Variants of a nanobody against an HTH gntR-type domain-containing protein

The starting design is a 121-residue nanobody that sits against a helical surface of an HTH gntR-type domain-containing protein from Actinomycetes. All structures and changes in binding described here are predictions, not measurements.

Target sequence: MTDTASAPRVDGETIFLTLRGEILAGVHQPGTAIRETSLAERFGVSRTPVREALSRLQHERLLERVARGLQVPQVDPQQVIQIYDMRILLEEEAARQAAKARQFPDLMRLEALLQRDRQLQDPDDHTRITTNLEFHAAMWNCAHNAVLRDLLDRLSTHLIHAPRSTLSTGNRWAESLDEHEALIHAIEQQDSDAAGKIARQHMETARTLRLQLLRETALQHPLADHRSQR

Starting nanobody: QGQLVESGGGLVQPGGSLRLSCADAGDISSSGAMAWYRQAPGKERELVARIYSNGYTNYADFVKGRFTISRDNAKSTLYLQMNSLKPEDTAMYYCARRLRGTRRGDDYDYWGQGTRVTVSA

The two are predicted to dock like this:
């Protein structure tokens, strides 16, 4: 019996992409349990393609295994800020090394990503997070330092679980794109000091906005639960 | 909104200096980038210098070292200090202002009418 294309076509890849998008968009709150049986029912499939999709999500660190199965990773505000502190240091160094080690194909890719991002019209949080991470990863690649790249990949995976994008605050999306352009020019000119300073300031702004988002989330949840005291 | 008015052009001898100013009746602090371009007769408009909102500056190869771009957000004014002028610097000089996040790095939202710089041998 060949599989038929009834609505919807649901294989492990489709389940993976759907859940990945939902997790990145914050549809599932941190700490939410992810059950194979519930997902198999939701998608109208056996548990095998669900299990395959969940295994991929776990390997991408978008889900974590706990005693009772899989859940959306918990957000620890202190850990998030500690990650930003390390990213500030490492991204500044990555930009300094990128200016020294970049090659022409590296510059072509950075420029292409910036052009793509400028063409996006009011992108949603998921798109902002993923395209921004893609640009940063391309910049890290310009350093041609696999150890630094691996460290930054691991740190940035943990930040994917933040429920809101810092780039959705005010004019930050547009400001970030102009900062990316300035960074490309500094790297192109092989100006390590300028590239480092631009990257550091770029990440310091992101940290500041993350703190603001964390405060807003804490006020909304505790305030809603404690509204009777006011 | 975003009307740009250039001034400071004129006739100068080779080796001389000029300071171009570009006033914006609006608030230039909302700009992602501001720039000076020039266009000599029969040639295409070309970048001279660009300054980003974070203060980073970018110069065309032909003017690096002789010209300095700066901006004063409190006065809503962009400047181009031009030193060691050469006859090939003769052109119409345009101020340009790009709002945050505009497409293409050379695509600007507002342009001035230009100020003429003539460097006569």
């Amino acid at each position: 019996m060949t599989d038929t294309a009834s609505a919807p076509r649901v294989d492990g890849e489709t389940i993976f992409l759907t859940l990945r998008g939902e997790i990145l968009a914050g549809v599932h709150q941190p700490g939410t349990a992810i059950r194979e049986t519930s997902l198999a029912e939701r998608f109208g499939v056996s548990r095998t393609p669900v299990r395959e999709a969940l295994s991929r999500l776990q390997h991408e660190r978008l889900l974590e295994r706990v005693a009772r199965g899989l859940q959306v990773p918990q957000v620890d505000p202190q850990q998030v800020i500690q990650i930003y502190d390390m990213r500030i240091l490492l991204e500044e160094e990555a930009a300094r090394q990128a200016a020294k080690a970049r090659q022409f194909p590296d510059l072509m890719r950075l420029e292409a990503l910036l052009q793509r991002d400028r063409q996006l019209q009011d992108p949603d949080d998921h798109t902002r997070i993923t395209t921004n991470l893609e640009f940063h990863a391309a910049m890290w690649n310009c350093a041609h330092n696999a150890v630094l790249r691996d460290l930054l990949d691991r740190l940035s995976t943990h930040l994917i679980h933040a429920p809101r994008s810092t780039l959705s605050t005010g004019n930050r999306w547009a400001e970030s794109l102009d900062e990316h352009e300035a960074l490309i020019h500094a790297i192109e000119q092989q100006d390590s000091d300028a590239a480092g300073k631009i990257a550091r300031q770029h990440m310091e702004t992101a940290r500041t906005l993350r703190l603001q988002l964390l405060r807003e989330t804490a006020l909304q949840h505790p305030l809603a639960d404690h509204r009777s005291q006011r | 909104q975003g009307q740009l008015v250039e001034s400071g052009g004129g006739l100068v001898q080779p080796g001389g200096s000029l300071r171009l100013s570009c006033a914006d009746a609006g608030d230039i602090s909302s700009s992602g980038a501001m720039a000076w371009y020039r266009q000599a007769p029969g040639k295409e408009r070309e970048l001279v210098a660009r300054i980003y909102s974070n203060g980073y500056t970018n110069y065309a190869d032909f003017v690096k070292g002789r010209f300095t771009i700066s901006r004063d957000n409190a006065k809503s004014t962009l400047y181009l200090q031009m030193n060691s002028l050469k006859p090939e610097d003769t052109a119409m000089y345009y101020c340009a202002r790009r709002l945050r996040g505009t497409r293409r790095g050379d695509d600007y939202d507002y342009w001035g009418q230009g100020t003429r710089v003539t460097v006569s041998a």

Numbering runs sequentially along each chain and follows no antibody scheme. In the binder's CDR2 loop, R50 hydrogen-bonds to target H185, while Y52 lies against target E181, A182 and H185 and hydrogen-bonds to E181 and H185. Binder Y56 covers target A182, H185, A186, A194 and I198, with a hydrogen bond to the A186 backbone. In CDR3, R100 forms a salt bridge with target E175, and R98 pairs with target E181 while lying near the like-charged target R118.

Trial 1 introduces Y56L and N58Y, and computationally this binder compares unfavorably with the start. Binder N58 only grazes target H185 and Q189, whereas Y56 has a broad contact and a hydrogen bond that leucine cannot make. That loss is a plausible cause, but the variant has no reliable pose and the mutations are not separated.

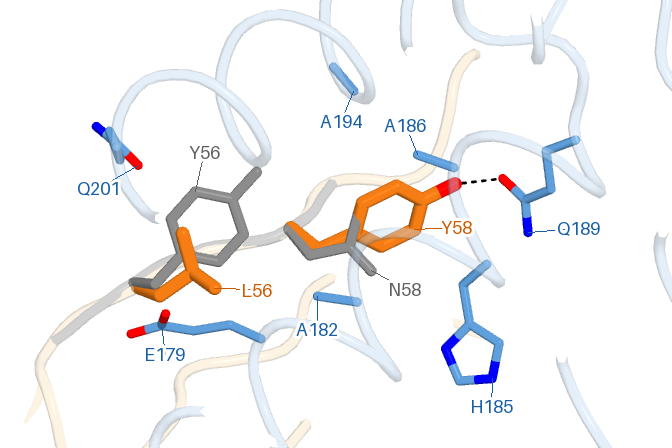
Y56L and N58Y near target A182, H185, A186 and Q189, with the old binder overlaid on the new pose, old side chains gray, new ones orange and target residues blue. Here and below, any dashes link polar atoms that lie close in one sampled model; some don't hold up in repeat predictions, and the text doesn't count them.

In trial 2, G101Y with G105R is predicted to be detrimental to binding. Binder G101 brushes target R118, A174 and D178, and binder G105 brushes target E181. Large side chains may crowd these places or restrict the loop's shape, although the new placement is too uncertain to tell.

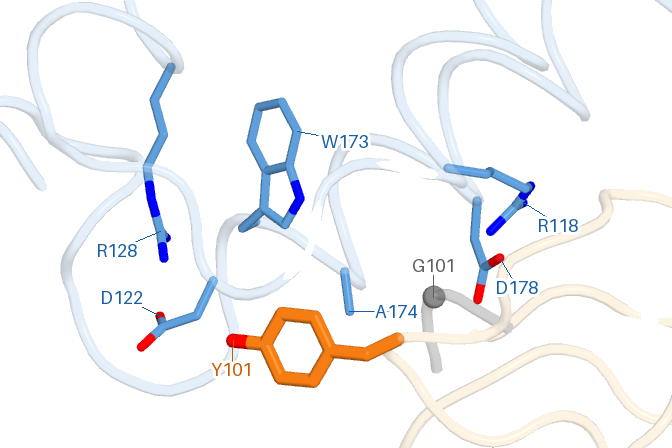
G101Y with target R118, W173, A174 and D178.

Y52R, in trial 3, is predicted to be strongly affinity-lowering. Arginine might seem suited to target E181, but it removes the ring that rests against target E181, A182 and H185. No dependable pose emerges, suggesting that charge cannot replace tyrosine's combination of packing and hydrogen bonding.

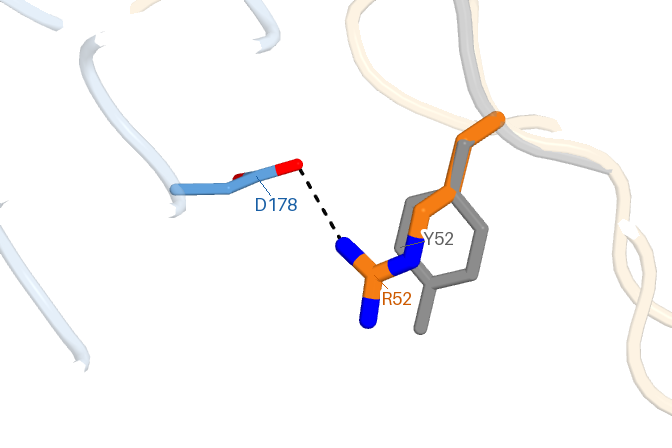
Y52R with target D178, the old binder overlaid on the new pose.

In trial 4, R98K and R104A are expected to make the nanobody bind far worse. Binder R104 only skims target Q115 and R118, while R98 supplies a salt bridge to target E181. Lysine keeps the charge but lacks arginine's reach and flat hydrogen-bonding group. This may matter, though the new contacts are unresolved and either mutation could contribute.

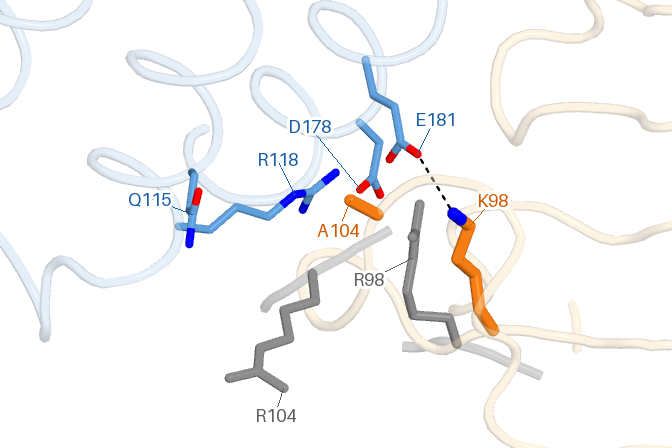
R98K and R104A with target Q115, R118, D178 and E181.

Trial 5 makes Y56H, and computed binding compares very unfavorably with the start. The variant cannot be placed with confidence. Histidine is smaller and more polar than tyrosine, and probably suits the nonpolar surface around target A194 and I198 poorly.

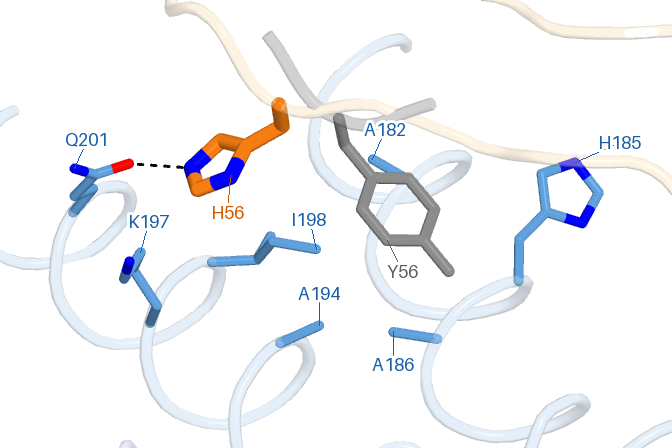
Y56H with target A182, H185, A186, A194 and I198.

In trial 6, R103G with R104G is beneficial for predicted binding. Both binder arginines make only glancing contact with target R118. Afterward, the binder's G103 backbone hydrogen-bonds to that residue, G104 remains peripheral, and R100 gains packing against target N171. Removing positive charge near target R118 and freeing the backbone may both help. The pair is carried forward.

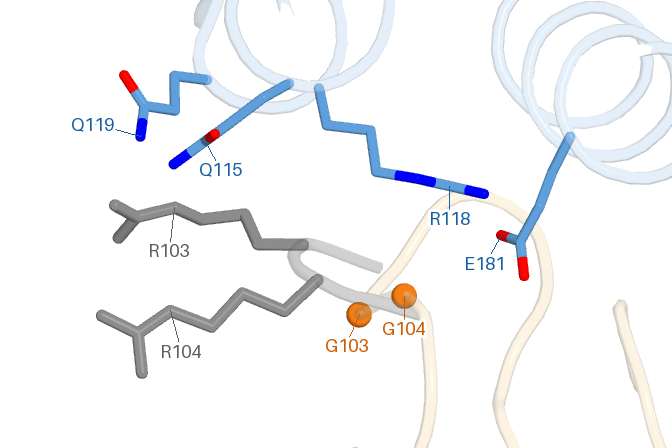
R103G and R104G with target Q115, R118, Q119 and E181.

S30N, in trial 7, is classed as affinity-enhancing in the predictions. Neither serine nor asparagine at this CDR1 position holds a steady contact with the target, so the contacts do not explain the gain. S30N joins the two glycines in the best design so far.

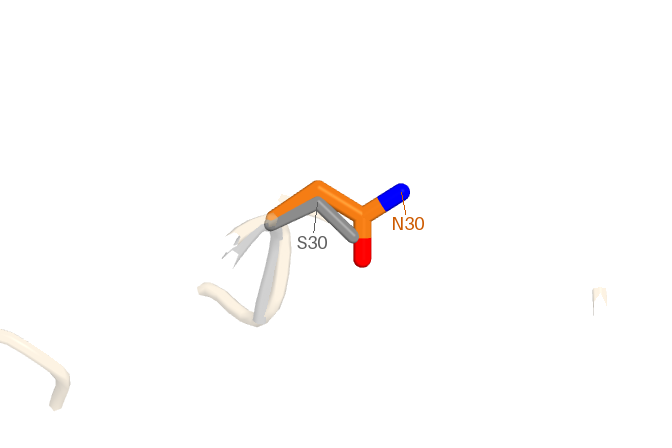
S30N, with no target residue close enough to be drawn.

In trial 8, Y52H is predicted to make the nanobody bind worse. Histidine preserves the packing and the hydrogen bond to target H185 but loses the one to target E181, perhaps because it is shorter. Binder R50 gains packing against target H185, while binder R100 loses its salt bridge to target E175. Tyrosine stays.

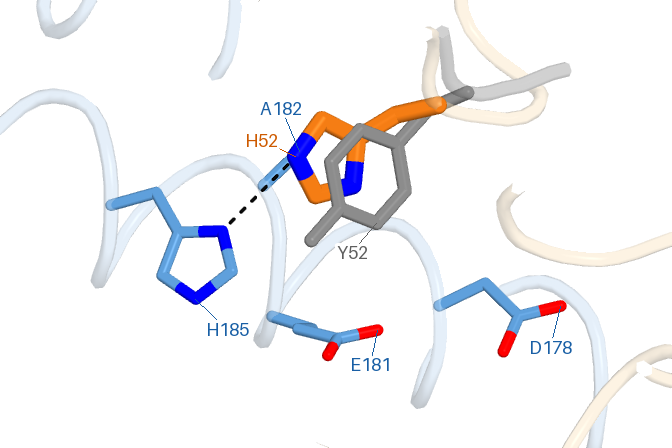
Y52H with target D178, E181, A182 and H185.

Trial 9 combines N54T and G104S, and computationally the variant compares unfavorably with the best design so far. Binder T54 rests against target E179, which asparagine only brushes, and S104 is as peripheral as the glycine. However, hydrogen bonds disappear from binder R50, Y52 and T102 to target H185, E181 and R118, respectively. These losses may outweigh the added packing.

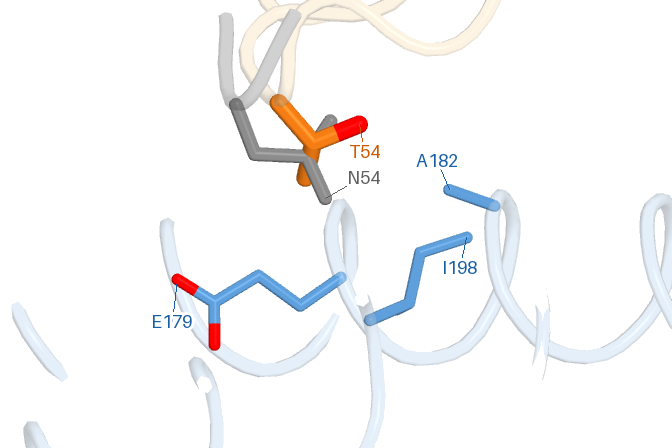
N54T with target E179, A182 and I198.

In trial 10, R100G with T102S is strongly detrimental to modelled binding. Glycine gives up the arginine's packing against target N171, A174 and E175, along with the E175 salt bridge. Binder S102 also lacks the backbone hydrogen bond that T102 makes to target R118. Together these changes probably loosen the hold of CDR3.

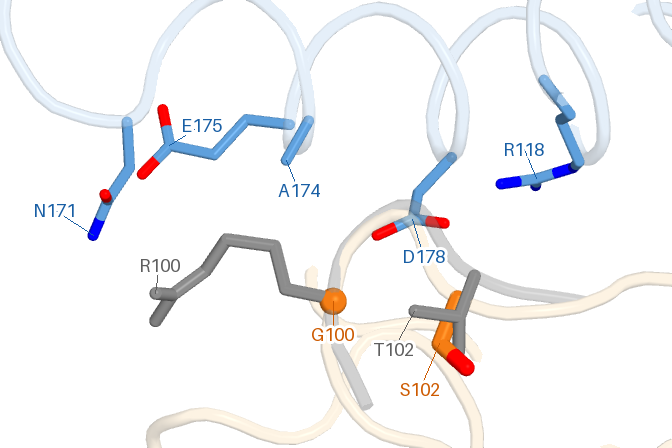
R100G and T102S with target R118, N171, A174, E175 and D178.

G101L, in trial 11, is computed to be sharply affinity-lowering. In the best design so far, the binder's G101 backbone hydrogen-bonds to target R118 and D178. The leucine variant has no trustworthy pose, but such a close backbone approach probably leaves little room for a side chain.

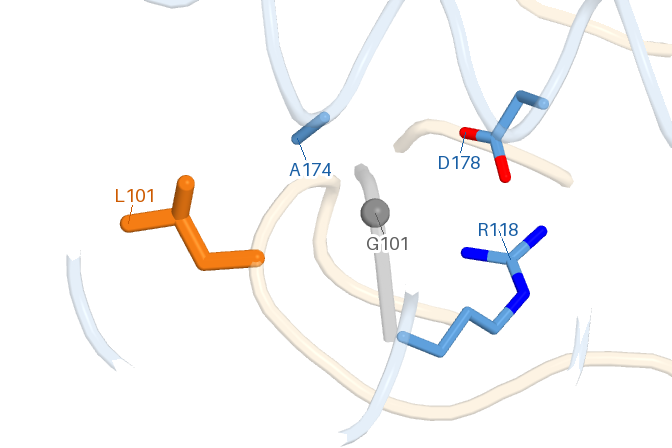
G101L with target R118, A174 and D178.

In trial 12, Y56F and G101W are expected to make the nanobody bind far worse. Phenylalanine lacks the hydroxyl for bonding to the target A186 backbone, and tryptophan adds bulk beside target R118 and D178. The resulting pose is uncertain. Since G101L alone does similar harm in the predictions, the cost of Y56F cannot be judged.

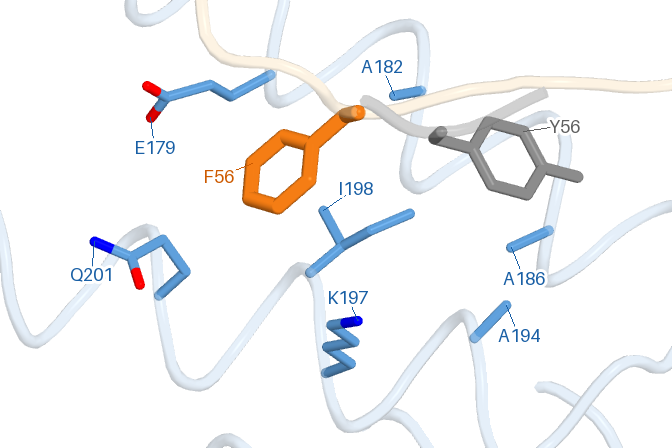
Y56F with target A182, A186, A194 and I198.

Trial 13 makes Y56V, and its computed binding compares unfavorably with the best design so far. Of the tyrosine's contacts, valine retains only target I198. Binder Y52 gains packing against target D178, and binder N54 and N58 gain hydrogen bonds to target E179 and the A182 backbone. Against this, binder R50 and Y52 lose their hydrogen bonds to target H185, and Y52 its packing with target E181. Valine seems too short to compensate.

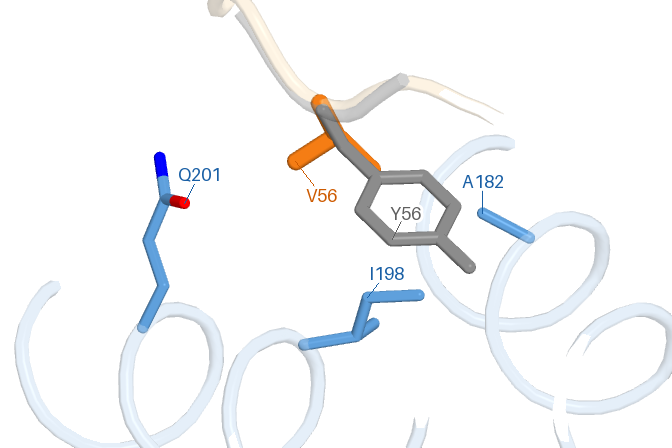
Y56V with target A182, I198 and Q201, the old binder overlaid on the new pose.

In trial 14, N54M with G101D is detrimental to predicted binding. Binder M54 lies against target E179 and A182, and binder R50 and R98 gain salt bridges to target E181 and D178, respectively. Yet binder D101 trades the glycine's backbone hydrogen bonds for packing with target N171, and binder R100 stops packing against target A174. Losing those bonds and adding an acid near an acidic helix may outweigh the gains.

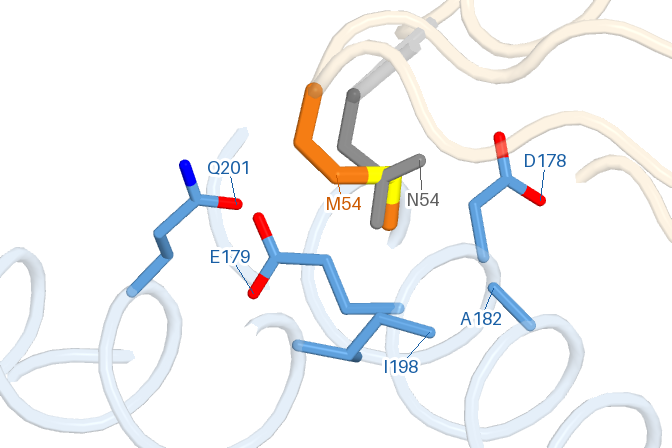
N54M with target D178, E179, A182, I198 and Q201.

The trial 15 variant, Y56M with T102S, is predicted to be affinity-enhancing, and both mutations are kept. The pose shifts, placing binder M56 against target E179, I198, Q201 and H202, while S102 has no lasting contact. As with Y56V, binder Y52, N54 and N58 gain contacts with target D178, E179 and A182, and binder R50 and Y52 release target H185. Methionine's longer, flexible chain may make this rearrangement worthwhile by reaching surface that valine cannot, although a contribution from T102S is not excluded.

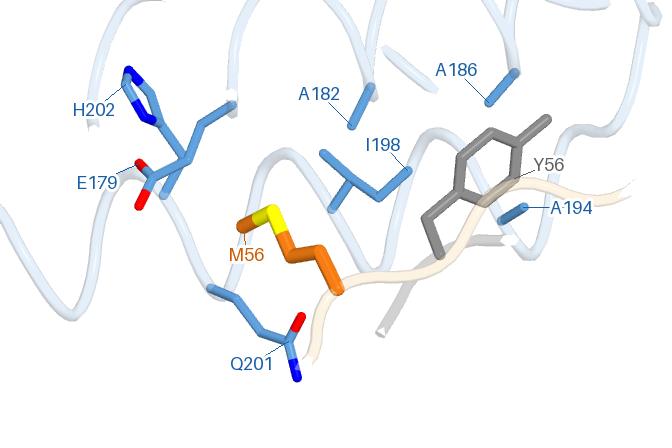
Y56M with target E179, I198, Q201 and H202.

The highest-ranked design of the series carries S30N, Y56M, T102S, R103G and R104G. It is predicted to bind far better than the start, and its interface is modelled with confidence.

Final nanobody: QGQLVESGGGLVQPGGSLRLSCADAGDISNSGAMAWYRQAPGKERELVARIYSNGMTNYADFVKGRFTISRDNAKSTLYLQMNSLKPEDTAMYYCARRLRGSGGGDDYDYWGQGTRVTVSA

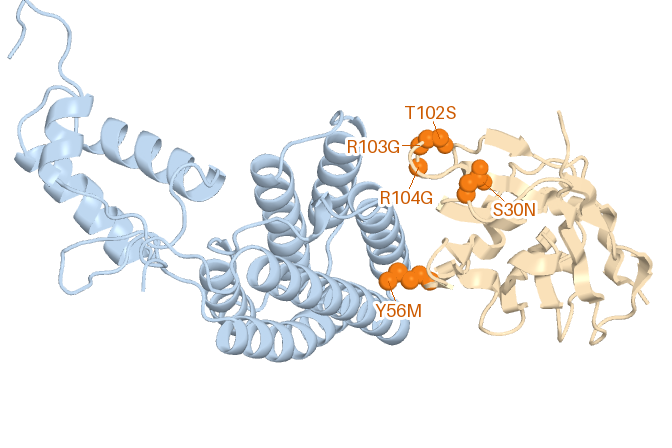
The whole final complex, with the target pale blue, the binder pale orange and side chains that differ from the start as orange spheres.

Against this target, the predictions favor an interface shared between CDR2 and CDR3. In CDR2 they favor tyrosine at 52, whose ring lies against target D178, E181 and A182 and whose hydroxyl can bond to E181. Binder position 56 appears to need a long, largely nonpolar side chain reaching target I198, with methionine, accompanied by T102S, faring best. Binder N54 and N58 add hydrogen bonds to target E179 and the A182 backbone, and the backbone of framework D61 bonds to target Q189. Binder N30 is also favored, for no evident structural reason.

In CDR3, the predictions favor keeping R98, which pairs with target D178 and E181, and R100, which rests against target N171, though neither is mutated alone. They also favor a glycine-rich stretch at binder positions 101 and 103 to 105, where the G103 and G105 backbones bond to target R118 and E181. They disfavor a side chain at binder position 101, the arginine pair at 103 and 104, histidine or arginine at 52, and histidine or valine at 56.